Design review of a nanobody against an NAD(P)H-dependent oxidoreductase

The target was an NAD(P)H-dependent oxidoreductase from Actinomycetota.

Target sequence: MAEMIKIVGFSGSLRRGSYNSALLRLAPEVVPEGAELELVSLSDIPFYNGDVEDAGMPAPVAAFRAKLVAADALLISTPEYNSSVPAVLKNAIDWASRGPDSPLAGKTAALMGGGGGFGSYRSQSHLRDVLRNAGVFELPSPAVQVRGIWNKFDENLELQDPRIRDRVEALLQELVSWTLAMRHHRR

Starting nanobody, numbered sequentially rather than by an antibody scheme: QVQLVESGGGSVQAGGSLRLSCVASGDINENLIVGWFRQAPGKEREGVAALIRSFGSTYYADSVKGRFTVSLDNAKNTVYLQMNSLKPEDTALYYCAANNNGFINFKSAASYDYWGQGTQVTVSA

Here is the predicted structure of the unmutated complex.
Amino acid sequence: MAEMIKIVGFSGSLRRGSYNSALLRLAPEVVPEGAELELVSLSDIPFYNGDVEDAGMPAPVAAFRAKLVAADALLISTPEYNSSVPAVLKNAIDWASRGPDSPLAGKTAALMGGGGGFGSYRSQSHLRDVLRNAGVFELPSPAVQVRGIWNKFDENLELQDPRIRDRVEALLQELVSWTLAMRHHRR
Amino acid sequence: QVQLVESGGGSVQAGGSLRLSCVASGDINENLIVGWFRQAPGKEREGVAALIRSFGSTYYADSVKGRFTVSLDNAKNTVYLQMNSLKPEDTALYYCAANNNGFINFKSAASYDYWGQGTQVTVSA
């Protein structure tokens, strides 16, 4: 059965002028054959609070979790805030991992992002540990780390360096291949 | 549950412009994606442009990039395709297509659940 690989993409940055959100928005241009991508915003997800969870799962959290249930794979674009994973992204993962039947367990993931001299490398490194503990099979290689990301986009957030689009395309191709491999490997 | 009606097609000389409209009605939600496709005689239907409502992001086939612009008027639930610098090879039947599920492979007709009837664009040399 030739079912489409469903990828859910989200950014660890909420601000309008985000280069990491601009990087995420390149992905629909380069989605490989046999896959499709949904872009999801994390802006409506409240801070995780056990008292809130006990009172009932908030609607934005339930909606986000439902999108993860429907997905085969994740594409995560993350900046590096204070040398680590942005609070918004970590919080979304915390909510998504709650309870039995976490929609994260068993998913594949690919990481990308950018910043200054490290290209969000440390954020991505820390995120790998977070995802591993959540049961996500993240793609070990490649990852996209864009150094000096502000030099890669113009004032309208249009990409000026086509090699970055090529890298995102290659990342998505490997994510699809990885996802298919993990399906066949399990059980 | 989504209905799409295209308009604005016609004949124009090379170098000219046309604006196509697609009015959407029915069960429209924040996950709406609208695509424009075209089909020239004897060819397969091809994706031309797309717009993701929730993000306002737009995507274009290489053959039309820089010449075509897709936009959305939320108040009228109308998607426009502004076609500038038209060439004879742009001659085709143009279709508006949509889905409400948020997933996109904008060049793939299979990604779209709802289709309009098409509007003819003819560009003479």
């Amino acid at each position: 059965m030739a079912e489409m690989i469903k990828i859910v993409g989200f950014s660890g940055s909420l601000r309008r002028g985000s280069y990491n959100s601009a990087l995420l928005r390149l992905a629909p241009e380069v989605v490989p054959e046999g896959a499709e991508l949904e872009l999801v915003s994390l802006s409506d997800i409240p801070f995780y609070n056990g008292d809130v969870e006990d009172a009932g799962m908030p609607a934005p959290v339930a909606a986000f979790r439902a999108k993860l249930v429907a997905a085969d794979a994740l594409l995560i674009s993350t900046p590096e805030y204070n040398s680590s994973v942005p609070a918004v992204l970590k919080n979304a993962i915390d909510w998504a991992s709650r309870g039995p039947d976490s929609p994260l367990a068993g998913k594949t993931a690919a990481l990308m992002g950018g910043g200054g001299g490290f290209g969000s490398y440390r954020s991505q490194s820390h995120l790998r540990d977070v995802l591993r503990n959540a049961g996500v099979f993240e793609l070990p290689s490649p990852a996209v780390q864009v150094r000096g990301i502000w030099n890669k986009f113009d004032e309208n957030l249009e990409l000026q360096d086509p090699r970055i689009r090529d890298r995102v395309e290659a990342l998505l191709q490997e994510l699809v291949s990885w996802t298919l491999a993990m399906r066949h490997h399990r059980r | 549950q989504v209905q799409l009606v295209e308009s604005g097609g016609g004949s124009v000389q090379a170098g000219g412009s046309l604006r196509l409209s697609c009015v959407a009605s029915g069960d429209i939600n924040e996950n709406l994606i609208v695509g424009w496709f075209r089909q020239a005689p004897g060819k397969e239907r091809e994706g031309v442009a797309a717009l993701i409502r929730s993000f306002g992001s737009t995507y274009y086939a290489d053959s039309v990039k820089g010449r075509f612009t897709v936009s959305l008027d939320n108040a009228k639930n109308t998607v426009y395709l502004q076609m500038n610098s038209l060439k004879p090879e742009d001659t085709a039947l143009y279709y508006c297509a949509a889905n409400n599920n948020g997933f996109i492979n904008f060049k793939s007709a299979a990604s779209y659940d709802y289709w309009g009837q098409g509007t003819q664009v003819t560009v003479s040399a």

All structures and binding effects described here were computed, not measured.

The first variant, N101K/G102Y, changed two CDR3 residues that grazed target E38, with G102 also near target L37. When the pair was introduced, predicted binding weakened greatly. No reliable binding pose emerged, perhaps because a tyrosine ring could not fit where glycine lay beside the target's strand.

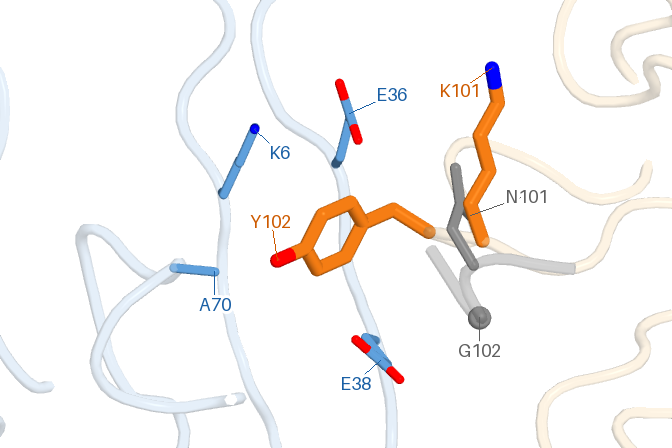
G102Y and N101K near target K6, E36, E38 and A70, with old side chains gray, new ones orange and target residues blue. Each close-up shows one of several predicted models, with close polar atoms joined by dashes; the description keeps to bonds found in a majority of the models.

Y59F/F103W/N105I altered three contact residues. In CDR2, Y59 hydrogen-bonded to the backbone of target R25 and rested against P28 and E29. In CDR3, F103 covered target K6, V8 and E36 through E38, while N105 hydrogen-bonded to the target backbone at P32 and A35. Following these substitutions, the modelled complex showed severely impaired binding and no dependable pose. Lost hydrogen-bonding groups or the larger ring at 103 could have been responsible.

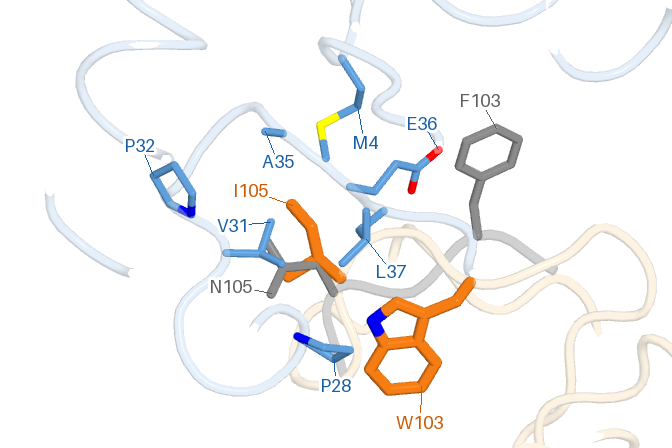
F103W and N105I overlaid on the earlier pose, near target V31, P32, A35, E36 and L37.

F55Y/N101E added a hydroxyl to the CDR2 ring lying against target L39, V40 and S41, and put an acid where N101 had brushed target E38. It was predicted to impair binding severely, and the nanobody could not be placed with confidence. Burying the hydroxyl may have been costly, or the two glutamates may have repelled each other.

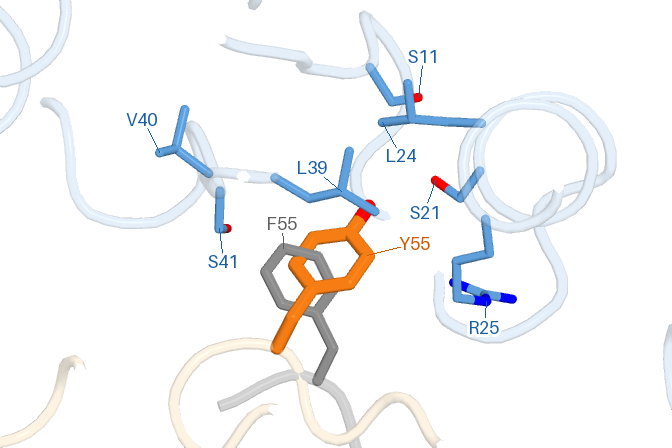
F55Y beside target R25, L39, V40 and S41.

I52W/Y59N enlarged a CDR2 residue that skimmed target L39 and removed the ring resting on target P28 and E29. With both in the binder, predicted binding fell steeply. The pose became uncertain, plausibly through crowding at 52 or lost packing at 59.

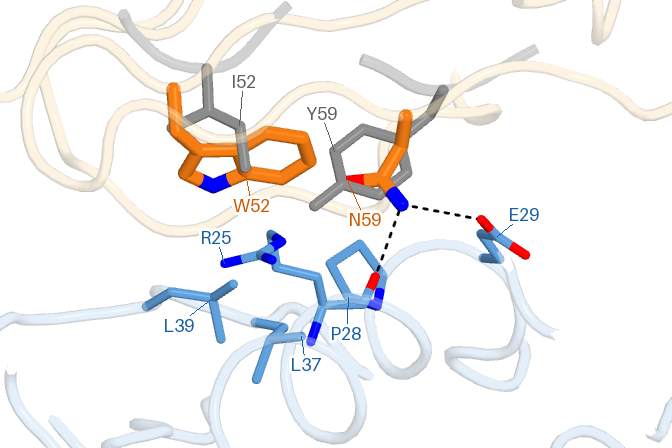
Y59N and I52W near target R25, P28, E29 and L39.

L32Y/N101T replaced a CDR1 leucine with no lasting target contact and the asparagine beside target E38. The resulting complex showed improved predicted binding, and this variant became the parent sequence. Y32 made no steady contact, and T101 only brushed target E38 and K67. However, binder F103 now also reached target I7, A70 and A71, while binder I104 left target P28. The benefit may have been indirect, through better seating of F103.

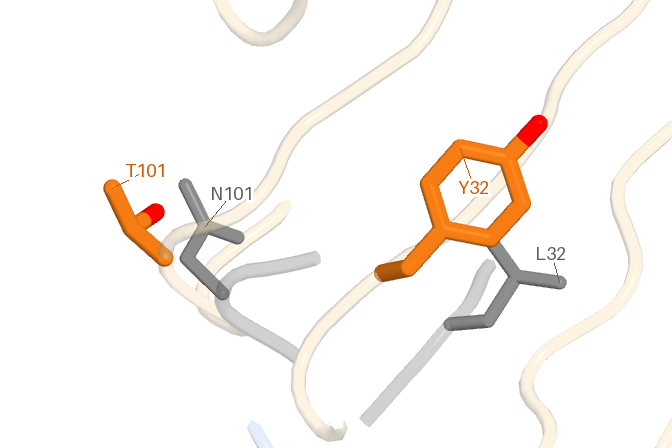
N101T and L32Y, with no target residue close enough to be drawn.

N31I/F106W/A110K replaced a CDR1 asparagine hydrogen-bonded to target K67 and two CDR3 residues in light contact, F106 with target P28 and E29 and A110 with target E36. It was predicted to improve binding, and all three substitutions were carried forward. W106 remained a glancing contact, and I31 and K110 had no steady partners. Elsewhere, binder Y32 settled against target E38 and hydrogen-bonded to the L39 backbone, and binder S57 met target R25. These gains may have outweighed the hydrogen bonds lost at binder positions 31 and 105.

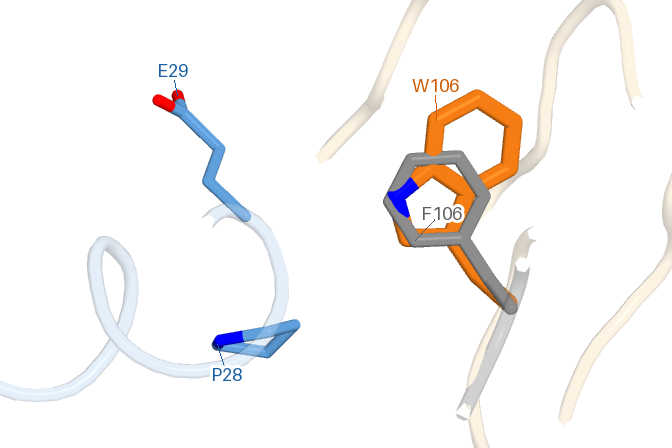
F106W beside target P28 and E29.

G56W/W106I changed a CDR2 glycine just touching target R16 and the tryptophan near target P28 and E29. Once it was introduced, predicted binding weakened. W56 packed against target R16, I106 packed against target P28, and binder N105 regained its bonds to the target backbone. However, binder Y59 lost its hold on target R25 and P28, and binder S111 its bond to target E36, suggesting that new contacts had displaced more useful ones.

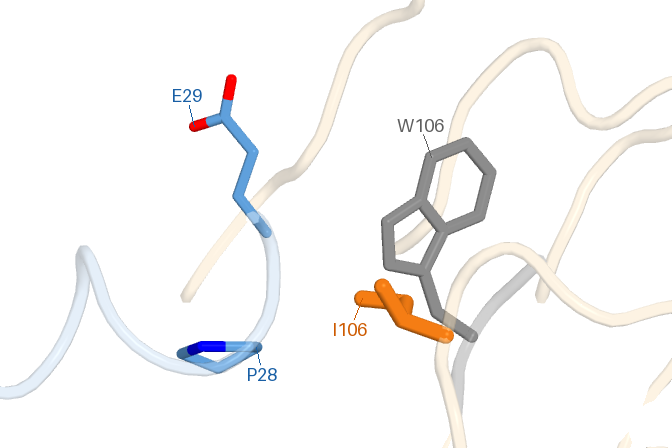
W106I beside target P28 and E29.

Y59R/I104V replaced the tyrosine on target R25, P28 and E29 and shortened the CDR3 residue whose backbone paired with that of target L37. Afterward, the modelled complex showed much poorer binding. Both new residues kept those contacts, although binder S57 left target R25. The contacts did not explain so large a drop.

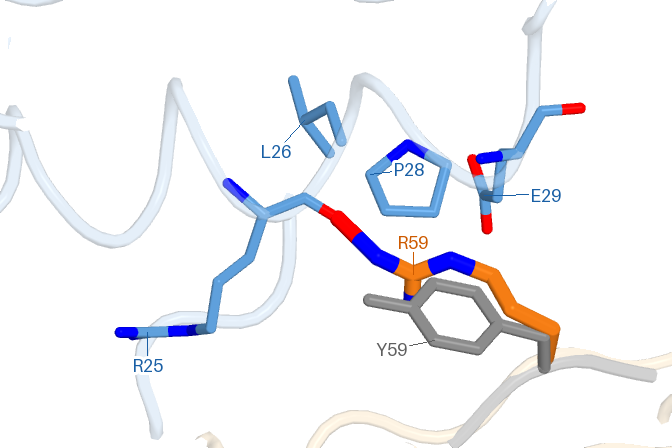
Y59R near target R25, L26, P28 and E29.

Y32N/G102D/S111V changed three residues that hydrogen-bonded to the target: Y32 to the L39 backbone, G102 through its own backbone to E38, and S111 in CDR3 to E36. It weakened computed binding greatly, leaving no credible pose. An aspartate beside target E38 may have been repelled or, like the earlier tyrosine, too large, though the other substitutions could also have contributed.

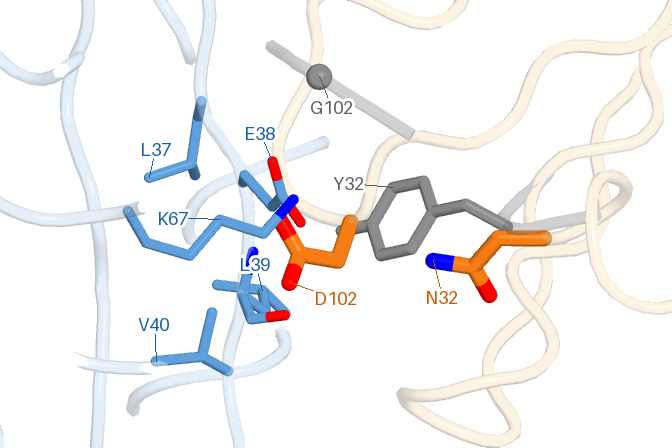
G102D and Y32N overlaid on the earlier pose, near target L37, E38, L39 and K67.

I104L/N105R replaced the isoleucine paired with target L37 and an asparagine that by now only skimmed target V31, P32, E33, A35 and E36. With this pair introduced, predicted binding improved, and the variant became the parent sequence. L104 kept the backbone pairing. R105 formed a salt bridge with target E33, lay against E36 and hydrogen-bonded to the backbones of V31, P32 and A35, although binder S111 lost its bond to target E36. Arginine's reach, charge and multiple hydrogen-bond donors likely suited this acidic loop, but it was not tested alone.

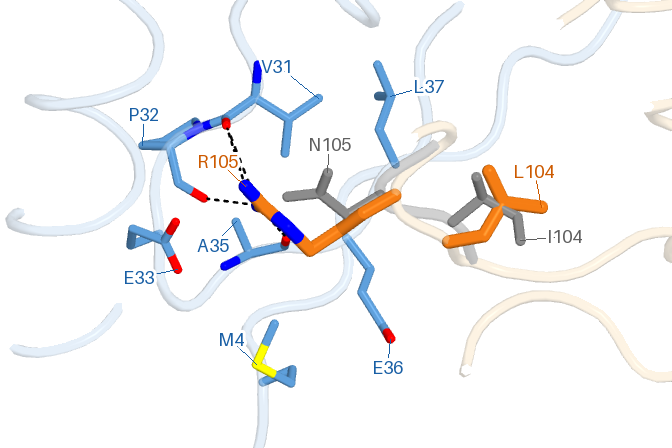
N105R and I104L among target V31, P32, E33, A35, E36 and L37.

W106A/K107L/A109P changed a CDR3 stretch in which only W106 touched the target, lightly, at P28 and E29. Following the change, computed binding was far weaker. A106 just reached target P28, and L107 and P109 made no steady contact. Despite some new contacts elsewhere, binder R105 lost its bond to target A35. Removing the large ring or adding a rigid proline may have disturbed the loop.

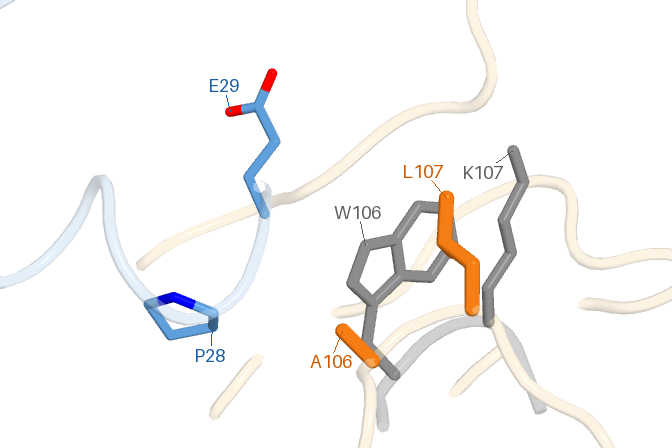
W106A and K107L with target P28 and E29.

I52M/S57Y/Y59N altered CDR2, where I52 grazed target P28 and L39, S57 leaned on target R25, and Y59 spanned target R25, P28 and E29. It was predicted to impair binding severely. As with the earlier variant carrying Y59N, no trustworthy pose appeared, which cast suspicion on that substitution without isolating it.

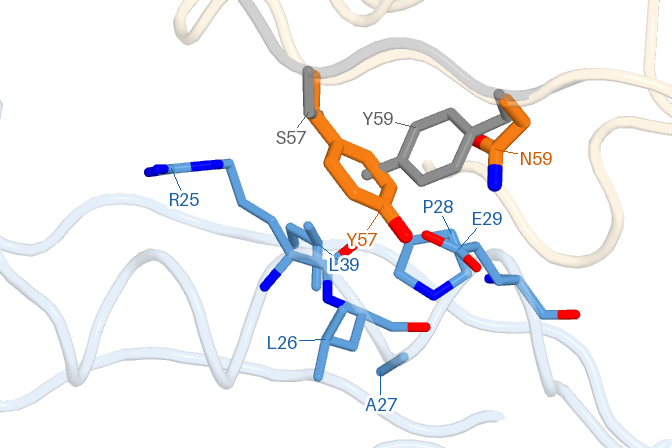
Y59N and S57Y overlaid on the earlier pose, near target R25, P28, E29 and L39.

Y32G/Y59Q/T101S removed the ring on target E38 and the ring on target P28 and E29, and trimmed the threonine now hydrogen-bonded to target K67. When these were introduced, predicted binding dropped sharply. The pose was unresolved, plausibly because two aromatic supports went at once.

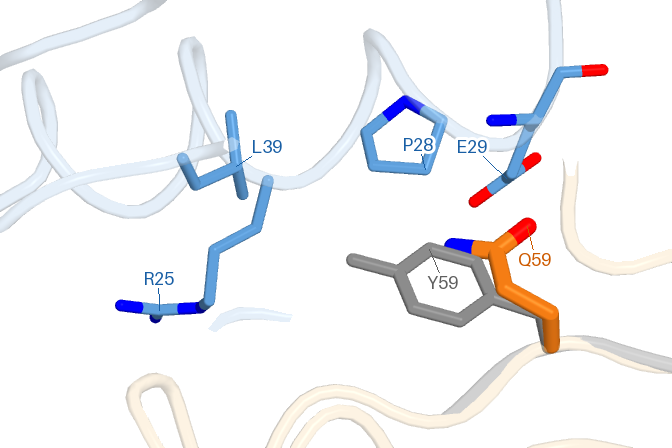
Y59Q overlaid on the earlier pose, near target R25, P28, E29 and L39.

R53I/W106A replaced a CDR2 arginine without a steady target partner and the tryptophan bordering target P28 and E29. The modelled complex then showed greatly impaired binding and no settled pose. Both variants carrying W106A fared badly, so the tryptophan may have supported the shape of CDR3, though its sparse target contacts offered no explanation.

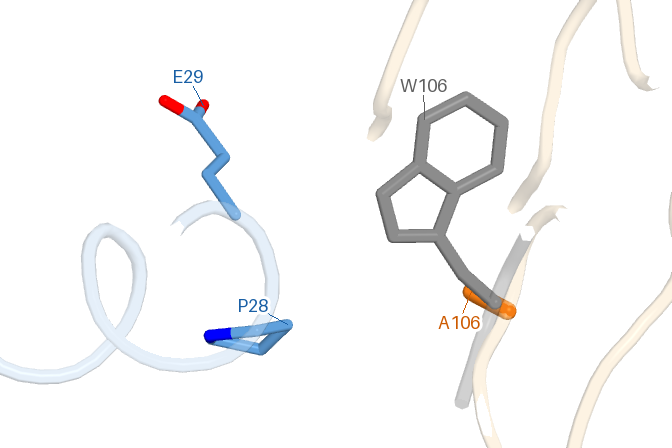
W106A beside target P28 and E29.

Y59L/L104I replaced the tyrosine bonded to the target R25 backbone and restored isoleucine at the position paired with target L37. It was predicted to weaken binding. L59 still lay against target P28 and E29, and I104 kept the pairing, but the bond to target R25 disappeared, as did the one from binder G102 to target E38. Leucine seemed able to supply tyrosine's packing but not its polar contact.

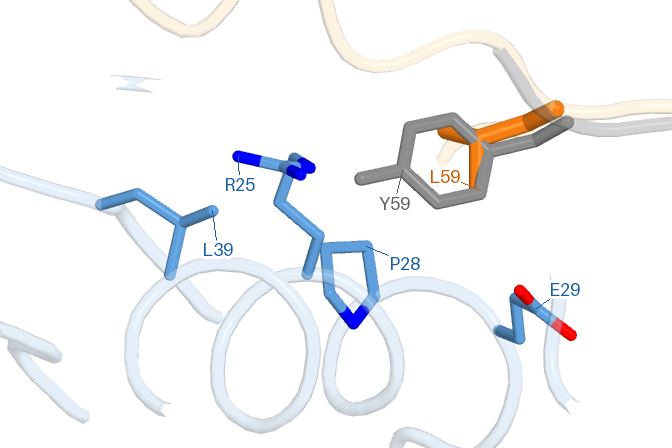
Y59L near target R25, P28, E29 and L39.

The best design carried N31I/L32Y/N101T/I104L/N105R/F106W/A110K. It had a confidently modelled interface and was predicted to bind far better than the starting nanobody.

Final sequence: QVQLVESGGGSVQAGGSLRLSCVASGDINEIYIVGWFRQAPGKEREGVAALIRSFGSTYYADSVKGRFTVSLDNAKNTVYLQMNSLKPEDTALYYCAANNTGFLRWKSAKSYDYWGQGTQVTVSA

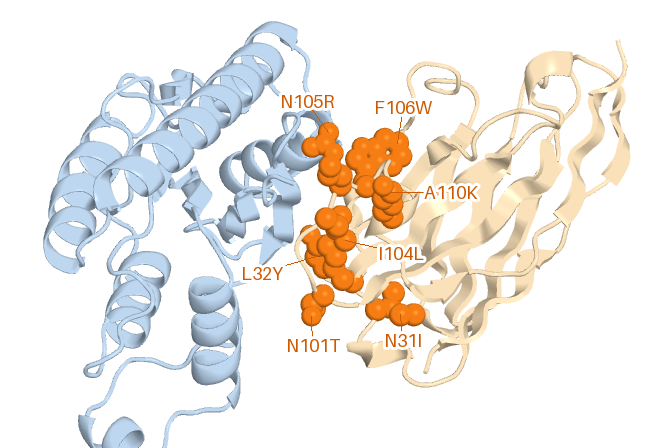
The final complex, with the target pale blue, the binder pale orange and side chains that differ from the start as orange spheres.

The predictions favored a CDR3 running along the target's A35 to V40 strand: threonine at 101 to reach target K67, glycine at 102 beside target E38, phenylalanine at 103 on the patch around target V8 and A70, leucine at 104 with its backbone paired to target L37, and arginine at 105 for the loop around target E33. They also favored aromatic residues nearby, with binder Y32 on target E38 and L39, F55 on target R25 and L39 through S41, Y59 on target R25, P28 and E29, and W106 at the margin.

The predictions argued against replacing binder Y59, enlarging G102, putting a charge at 101, shrinking W106 or adding bulk at 52 or 55 through 57. Because every variant combined substitutions, these preferences remained inferences from groups of changes.